Nanobody design against a DUF1826 domain-containing protein

The nanobody covered a largely hydrophobic surface on a DUF1826 domain-containing protein from Swaminathania salitolerans. This surface comprised a helix bearing an arginine, a neighboring strand with backbone groups available for hydrogen bonding, and the loop leading into that strand. Every structure and binding effect described here was computed, and none was measured.

Target sequence: MLAPEVRRAARLFLARRYGCVSYRGSLAGIEHEVTHALCGVMAPLAQDVIALARRYNAITGHEILRVRLERVVSDMCCRFHIDCLDLRLLRTYVGPGVQWSDDDGATVRQTPREAVILLKGTHDPQWAATGRILHRSPPLSTSNGAVQGRVLLTIDGTDPCPDGMSRGTVAEG

Starting nanobody sequence: QVQLVESGGGLVQAGGSLRLSCAASGSIGFIALMGWYRQAPGKQRELVAAINLLGQIIYADSVKGRFTLSRDNAKNTVYLQMNSLKPEDTAVYYCTVFTGPDYWGQGTQVTVSS

A model of the two together, with the target as the first chain:
């Protein structure tokens, strides 16, 4: 469960229509750039992002990481897919968490909001042998006509797949 | 506050088996990763095996096919079945739980004799 100040900062991030905070580099560079981009009332959000980047670095040993904190306000990436990388960390600060399936989209499972999620990608040599899990962004819905959005963190250490497509993508479920 | 209770270490001859257990209790939240790291003398701590929230398991290459991680979700407990043990598996094995914060067990010694 997120601290109230982190939750407040994330809601402000969404409300201000702040763009994307994205940086690819060393852990030290990420700490510097994230602190700069998320200062003042946003500092608690920066601290959470940096702590997760440190842990991802410790898990994977990657010298170069990519951190991306973004507003998601559309149904982009609603198709079940898998990433062309070894391991991805996700956290949804605002809005519904990522959805996943282990039966090619027949059964849809929902991750809890605010949970830290680690997902294997196609570059993990055990992905196919230990269970094929696909994921997607949940469809956004409106209530009372209000715009619904997400604040999503992704952290990974590998370049996107050269052909621009994830292996193992399934049709929309 | 999270408490980790480890058990199952000890001394075993090469080719033998051990089963490690780690139970997490307290105000845990959602567990992003739970499993085992090990540290041999003079070496850095390394991942052995861990399971994520979705049930996907990561193994170190050196233990694939010999070690099996399993989980009891109802008890927030993981088990590491270690078969075909080798002297190079000798290390202190640490249970870890990652929820955002990190939690580490006190470590349990596994010694594999020739």

Residues were numbered sequentially along each chain, without an antibody numbering scheme. The binder's CDR1 lay against the target's loop and nearby hydrophobic residues, CDR2 followed the strand from Ile117 to Lys120, and CDR3 faced Leu52 and Arg55 on the helix. Each mutant was built on and compared with the baseline, the best design up to that point. All changes were made in the binder.

The first mutant, G100W, replaced a CDR3 glycine that only grazed the target's Leu52 and Val116. It was predicted to diminish binding severely, and no reliable complex emerged. Tryptophan may have been too large for the space, or the loop may have needed a backbone shape that glycine adopts easily.

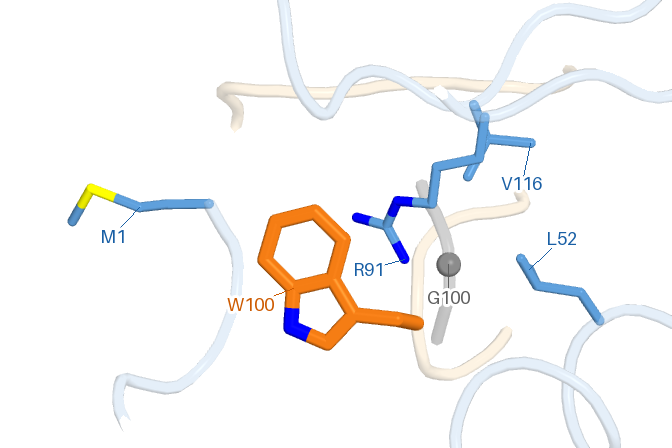
G100W is overlaid on the baseline pose near target Leu52, Arg91 and Val116, with the old side chain gray, the new one orange and target residues blue. These views use one predicted model apiece and draw its polar contacts as dashes; the text follows the consensus of the predictions, so the two can differ.

Q56I changed a CDR2 glutamine that hydrogen-bonded to the backbone of the target's Lys120 and rested against Lys120 and Ile133. The mutant ranked far lower and could not be placed with confidence. Isoleucine has no polar side-chain group, so losing the hydrogen bond was a plausible cause, as was its branching close to the backbone.

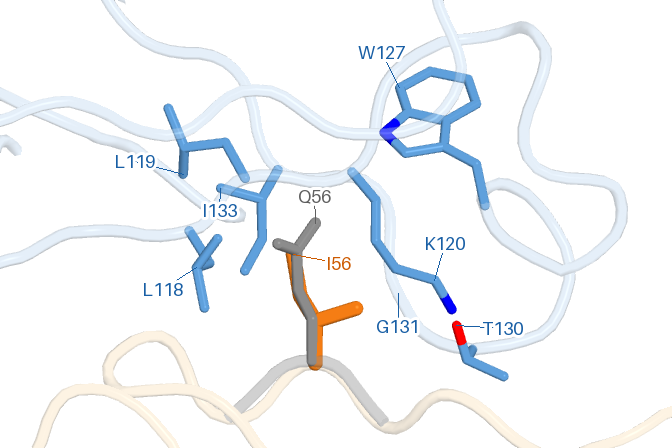
Q56I is overlaid on the baseline pose near target Leu118, Lys120 and Ile133.

In CDR3, Phe98 sat among the target's Leu52, Arg55, Val116 and Leu118. F98W was predicted to be neutral, and the baseline was retained. Tryptophan kept those partners and also reached target Ile59 and Leu89. The site apparently had room for a larger aromatic ring, although the added contacts brought no evident gain.

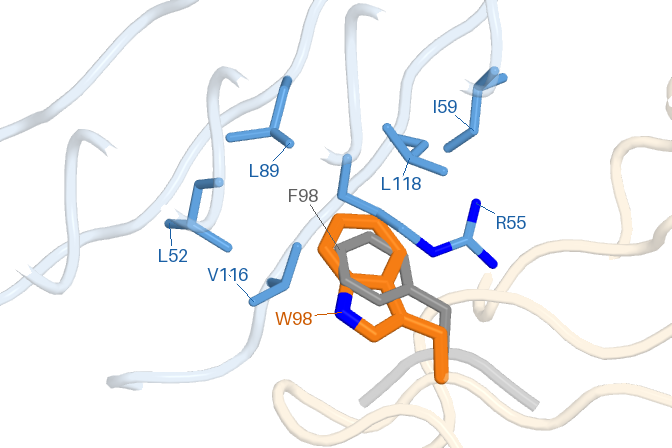
F98W is shown with target Leu52, Arg55, Ile59, Leu89, Val116 and Leu118.

F98Y added a hydroxyl to the same ring, between the target's helix and its Val116 and Leu118. This was computed to be unfavorable. Tyrosine still touched Leu52 and Arg55 but lost Val116 and Leu118. Since the larger tryptophan had been tolerated, the likelier problem was a polar tip in hydrophobic surroundings.

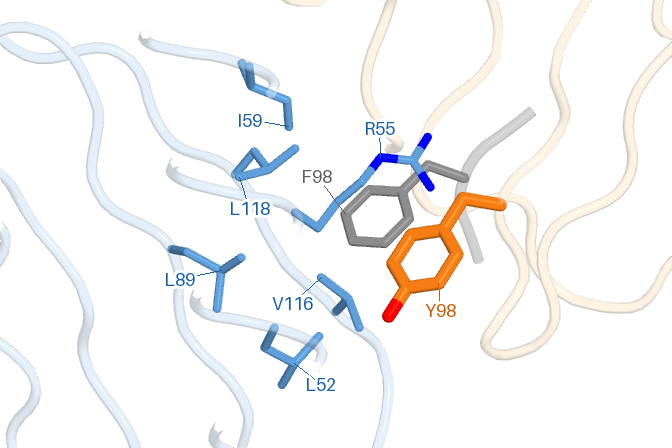
F98Y is shown with target Leu52, Arg55, Val116 and Leu118.

Leu54 of CDR2 nestled against the target's Trp100, Leu119 and Ile133. The change L54Y was expected to reduce affinity. Yet tyrosine preserved these contacts and added target Ile117, which the binder's Phe30 now touched as well. The contacts did not explain the loss, though a rigid ring may have suited this hydrophobic patch less well than leucine.

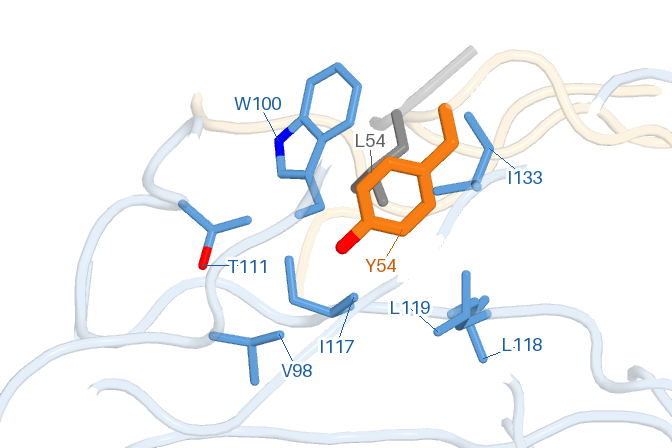
L54Y is shown with target Trp100, Ile117, Leu119 and Ile133.

L54E/Q56I altered both the leucine on that patch and the glutamine bonded to the target's Lys120 backbone. The pair was predicted to be strongly deleterious and gave no dependable pose. Placing a carboxylate among hydrophobic side chains is usually costly, but Q56I alone had already ranked far lower, so the effect of the glutamate remained unknown.

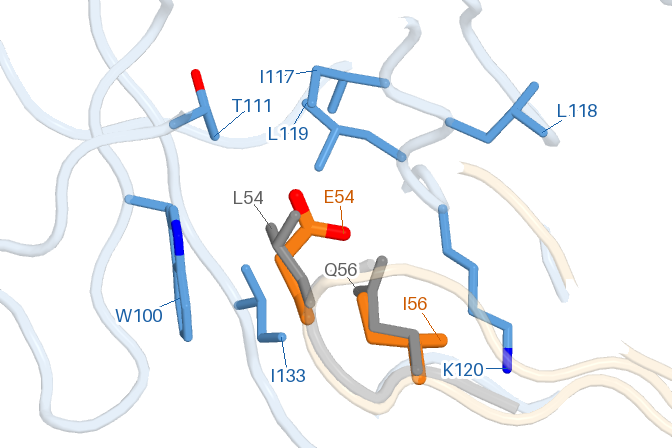
L54E/Q56I is overlaid on the baseline pose near target Trp100, Leu119, Lys120 and Ile133.

A32L/T96N combined changes in CDR1 and CDR3. Ala32 had lain against the target's Val116, while Thr96 had only brushed its Arg55. This mutant ranked far lower, with its placement on the target uncertain. Leucine might have crowded a gap sized for a methyl group, but this mutant alone could not separate the two changes.

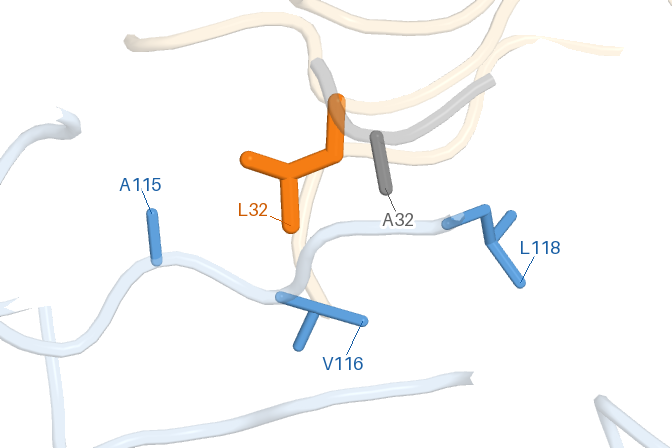
A32L is shown with target Ala115, Val116 and Leu118.

At the margin of the interface, Ile58 of CDR2 made only glancing contact with the target's Leu87 and Gln126. I58Y ranked about level with the baseline and was not carried forward. Tyrosine hydrogen-bonded to target Gln126 and leaned on Gln126 and Trp127, while the binder's Phe98 gained contact with Leu89. A hydrogen bond at an exposed edge competes with water, which may explain why it added so little.

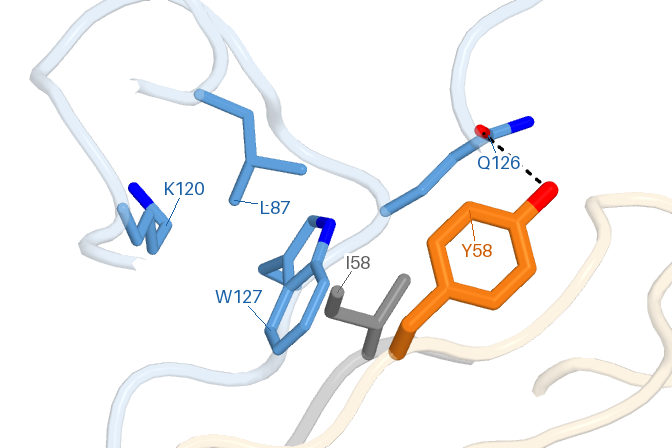
I58Y is shown with target Leu87, Gln126 and Trp127.

The mutant L33F/I57T changed a CDR1 leucine that touched the target's Ile59 and Leu118, along with a CDR2 isoleucine whose backbone hydrogen-bonded to Lys120. It was predicted to diminish binding. Phenylalanine kept the leucine's partners and added Arg55, and threonine preserved the backbone bond. These contacts offered no clear explanation, and neither change could be blamed individually.

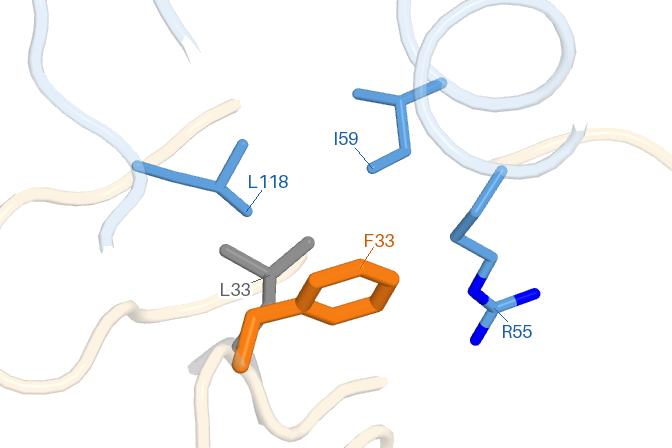
L33F is shown with target Arg55, Ile59 and Leu118.

L54G/F98L removed the side chain facing the target's Trp100, Leu119 and Ile133, and shrank the one facing Leu52, Arg55, Val116 and Leu118. The result was computed to be highly unfavorable, and no convincing complex was obtained. Stripping hydrophobic bulk from two separate patches probably left too little to hold the binder in place.

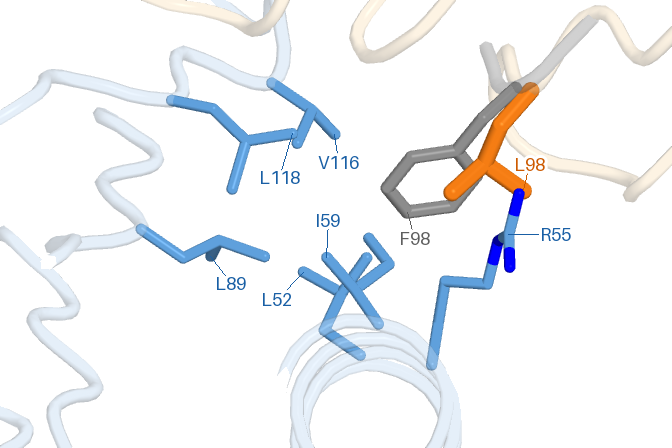
F98L is overlaid on the baseline pose near target Leu52, Arg55, Val116 and Leu118.

In A32L/Y59Q, the alanine beside the target's Val116 was enlarged, and a CDR2 tyrosine that scarcely reached Gln126 became glutamine. A large reduction in affinity was expected, and the pose was again unreliable. Both mutants containing A32L had now behaved alike, suggesting crowding near Val116, although that change was not tested alone.

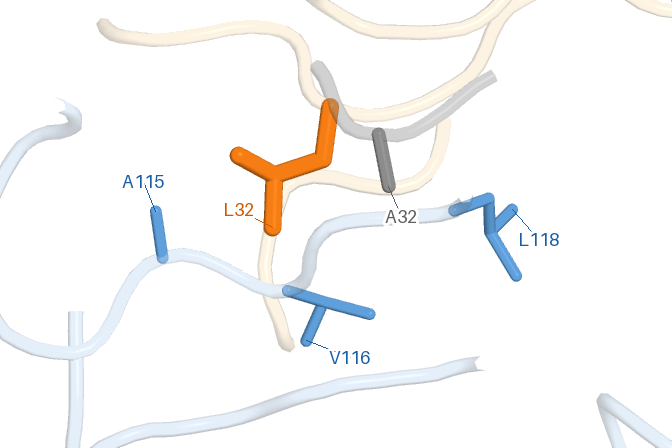
A32L is shown beside target Ala115, Val116 and Leu118.

N52W/Q56I replaced two CDR2 amides that hydrogen-bonded to the target's backbone, Asn52 at Leu118 and Gln56 at Lys120. It ranked far lower and had no well-defined position on the target. Tryptophan may have been too bulky beside the strand, but Q56I was sufficient for such a result, so little could be concluded about position 52.

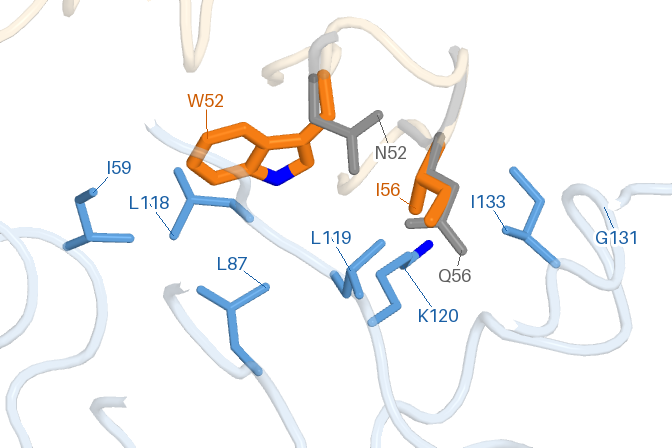
N52W/Q56I is overlaid on the baseline pose near target Leu118, Leu119, Lys120 and Ile133.

T96N was then made by itself, at the CDR3 threonine that lay just within reach of the target's Arg55. It was predicted to boost binding and became the new baseline. Asparagine formed a hydrogen bond to Arg55, probably because its amide oxygen extended farther than the threonine hydroxyl and could accept a bond from the guanidinium group. This also pointed to A32L as the likely liability in A32L/T96N.

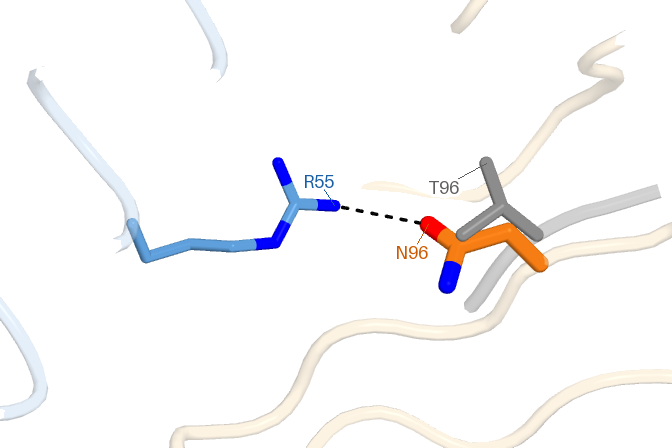
T96N is shown with target Arg55.

On the baseline carrying T96N, F30L replaced a CDR1 ring that covered the target's Pro112 and Ala115. The change was predicted to be deleterious. Leucine held on to Pro112 but lost Ala115, suggesting that the smaller side chain could not span this stretch of loop in that pose.

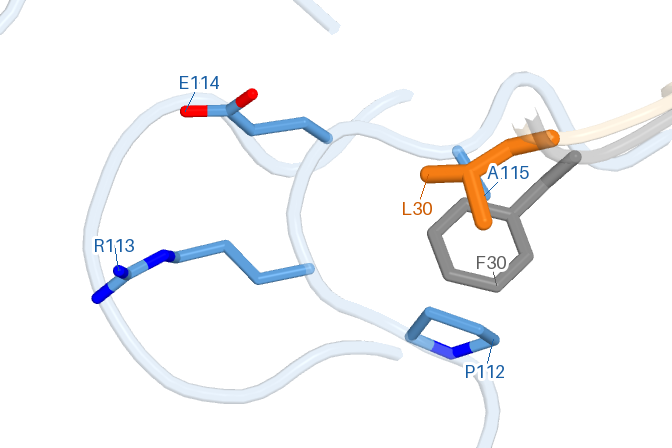
F30L is shown with the target loop from Pro112 to Ala115.

F98L, now without a change at position 54, substituted an aliphatic side chain for the ring lying between the target's helix and strand. It ranked lower. Leucine touched only Arg55, and a new contact between the binder's Phe30 and target Met1 did not compensate. Hydrophobicity alone seemed insufficient here, presumably because a broad, flat ring filled the site better.

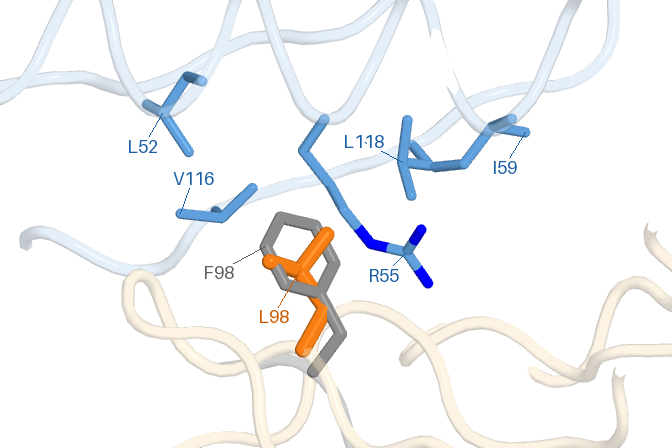
F98L is shown with target Leu52, Arg55, Val116 and Leu118.

F98I placed leucine's isomer at the same site, where phenylalanine met the target's Leu52, Arg55, Val116 and Leu118. This was expected to reduce affinity sharply. Isoleucine touched Arg55 and Ile59 but none of the ring's other partners. Its branch near the backbone may have added a poor fit to the loss of aromatic surface.

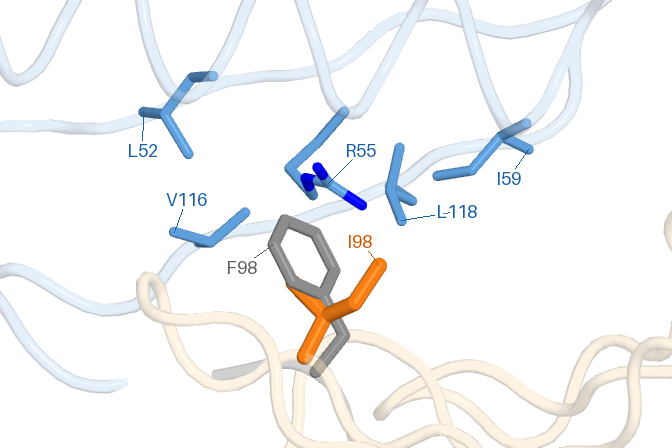
F98I is shown with target Leu52, Arg55, Ile59, Val116 and Leu118.

N52G/L53I changed adjacent CDR2 residues. Asn52 had hydrogen-bonded to the backbone of the target's Leu118, and Leu53 had only skimmed Pro112 and Ile117. The pair was computed to be favorable and joined T96N in the baseline. Glycine gave up the hydrogen bond and hardly touched Leu118, while isoleucine settled against Pro112 and Ile117.

The whole pose shifted as well. The binder's Ile31 gained contact with target Met1, Glu114 and Ala115, whereas Phe30 left Ala115, and Ala32 and Phe98 both left Val116. Removing a side chain may have let the binder reseat with better packing, but the benefit could not be assigned to either change alone.

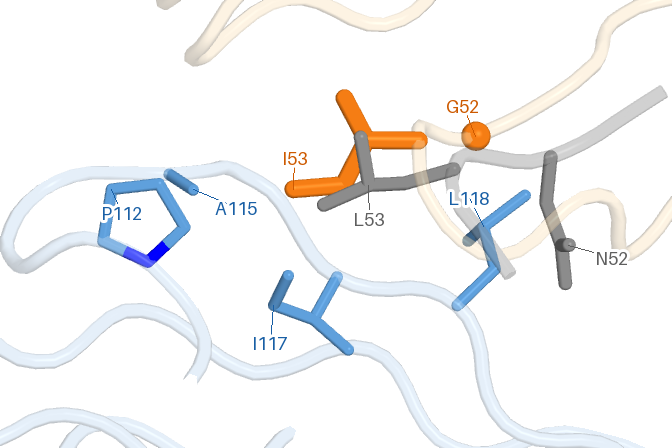
N52G/L53I is shown with target Pro112, Ala115, Ile117 and Leu118.

F98Y was tried again on this baseline, where Phe98 rested on the target's Leu52 and Arg55. It was predicted to be strongly deleterious. Tyrosine retained both partners, the binder's Ala32 regained Val116, and its Tyr37 hydrogen-bonded to Arg55. However, the binder's Ile31 lost Met1, Glu114 and Ala115. Accommodating the hydroxyl apparently disturbed the new fit of CDR1, some distance from the change itself.

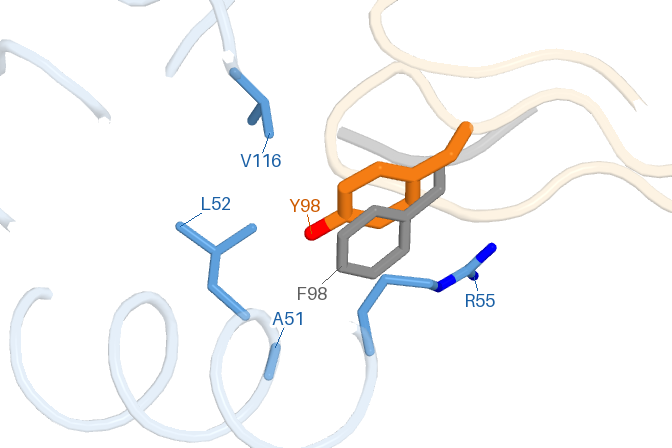
F98Y is shown with target Ala51, Leu52, Arg55 and Val116.

The best design overall was therefore N52G/L53I/T96N. It ranked far higher than the starting nanobody, and its interface was predicted with confidence.

Final nanobody sequence: QVQLVESGGGLVQAGGSLRLSCAASGSIGFIALMGWYRQAPGKQRELVAAIGILGQIIYADSVKGRFTLSRDNAKNTVYLQMNSLKPEDTAVYYCNVFTGPDYWGQGTQVTVSS

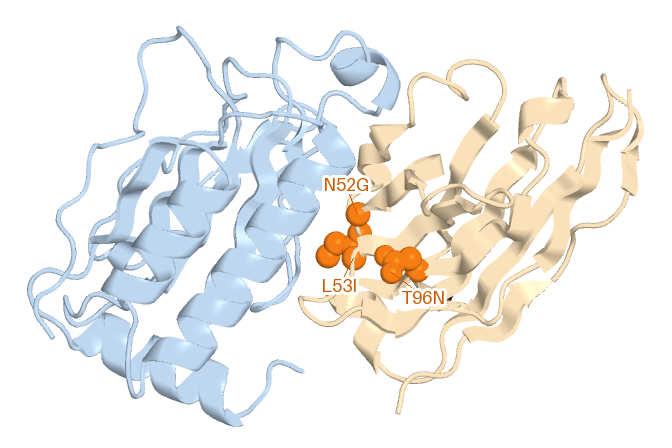
The final complex is shown with the target pale blue, the binder pale orange and the side chains that differ from the start as orange spheres.

At the target's helix, the predictions favored surrounding Arg55 with complementary binder groups: a hydrogen-bond acceptor at Asn96, a salt-bridging carboxylate at Asp102, and an aromatic ring at Phe98 that also covered Leu52. Tryptophan was tolerated at position 98 in the starting pose, whereas tyrosine, leucine and isoleucine were disfavored.

Along the target's loop and strand, the preferred design relied mainly on aliphatic side chains. The binder's Ile31 covered Met1, Glu114 and Ala115, Leu33 met Val116 and Leu118, Ile53 sat on Pro112 and Ile117 with Gly52 beside it, and Leu54 lay against Trp100 and Thr111. Glutamine was preferred to isoleucine at position 56, where it finally rested on Leu118, Lys120 and Ile133. The backbones of binder Ile31, Ile57 and Thr99 hydrogen-bonded to target Val116, Lys120 and Arg91, respectively.

Beyond positions 56 and 98, the predictions argued against tryptophan in place of the binder's Gly100, tyrosine at 54, leucine at 30 in the earlier pose and, less certainly, leucine at 32. They favored close-fitting hydrophobic side chains and a polar partner for Arg55 over bulk that merely added contacts.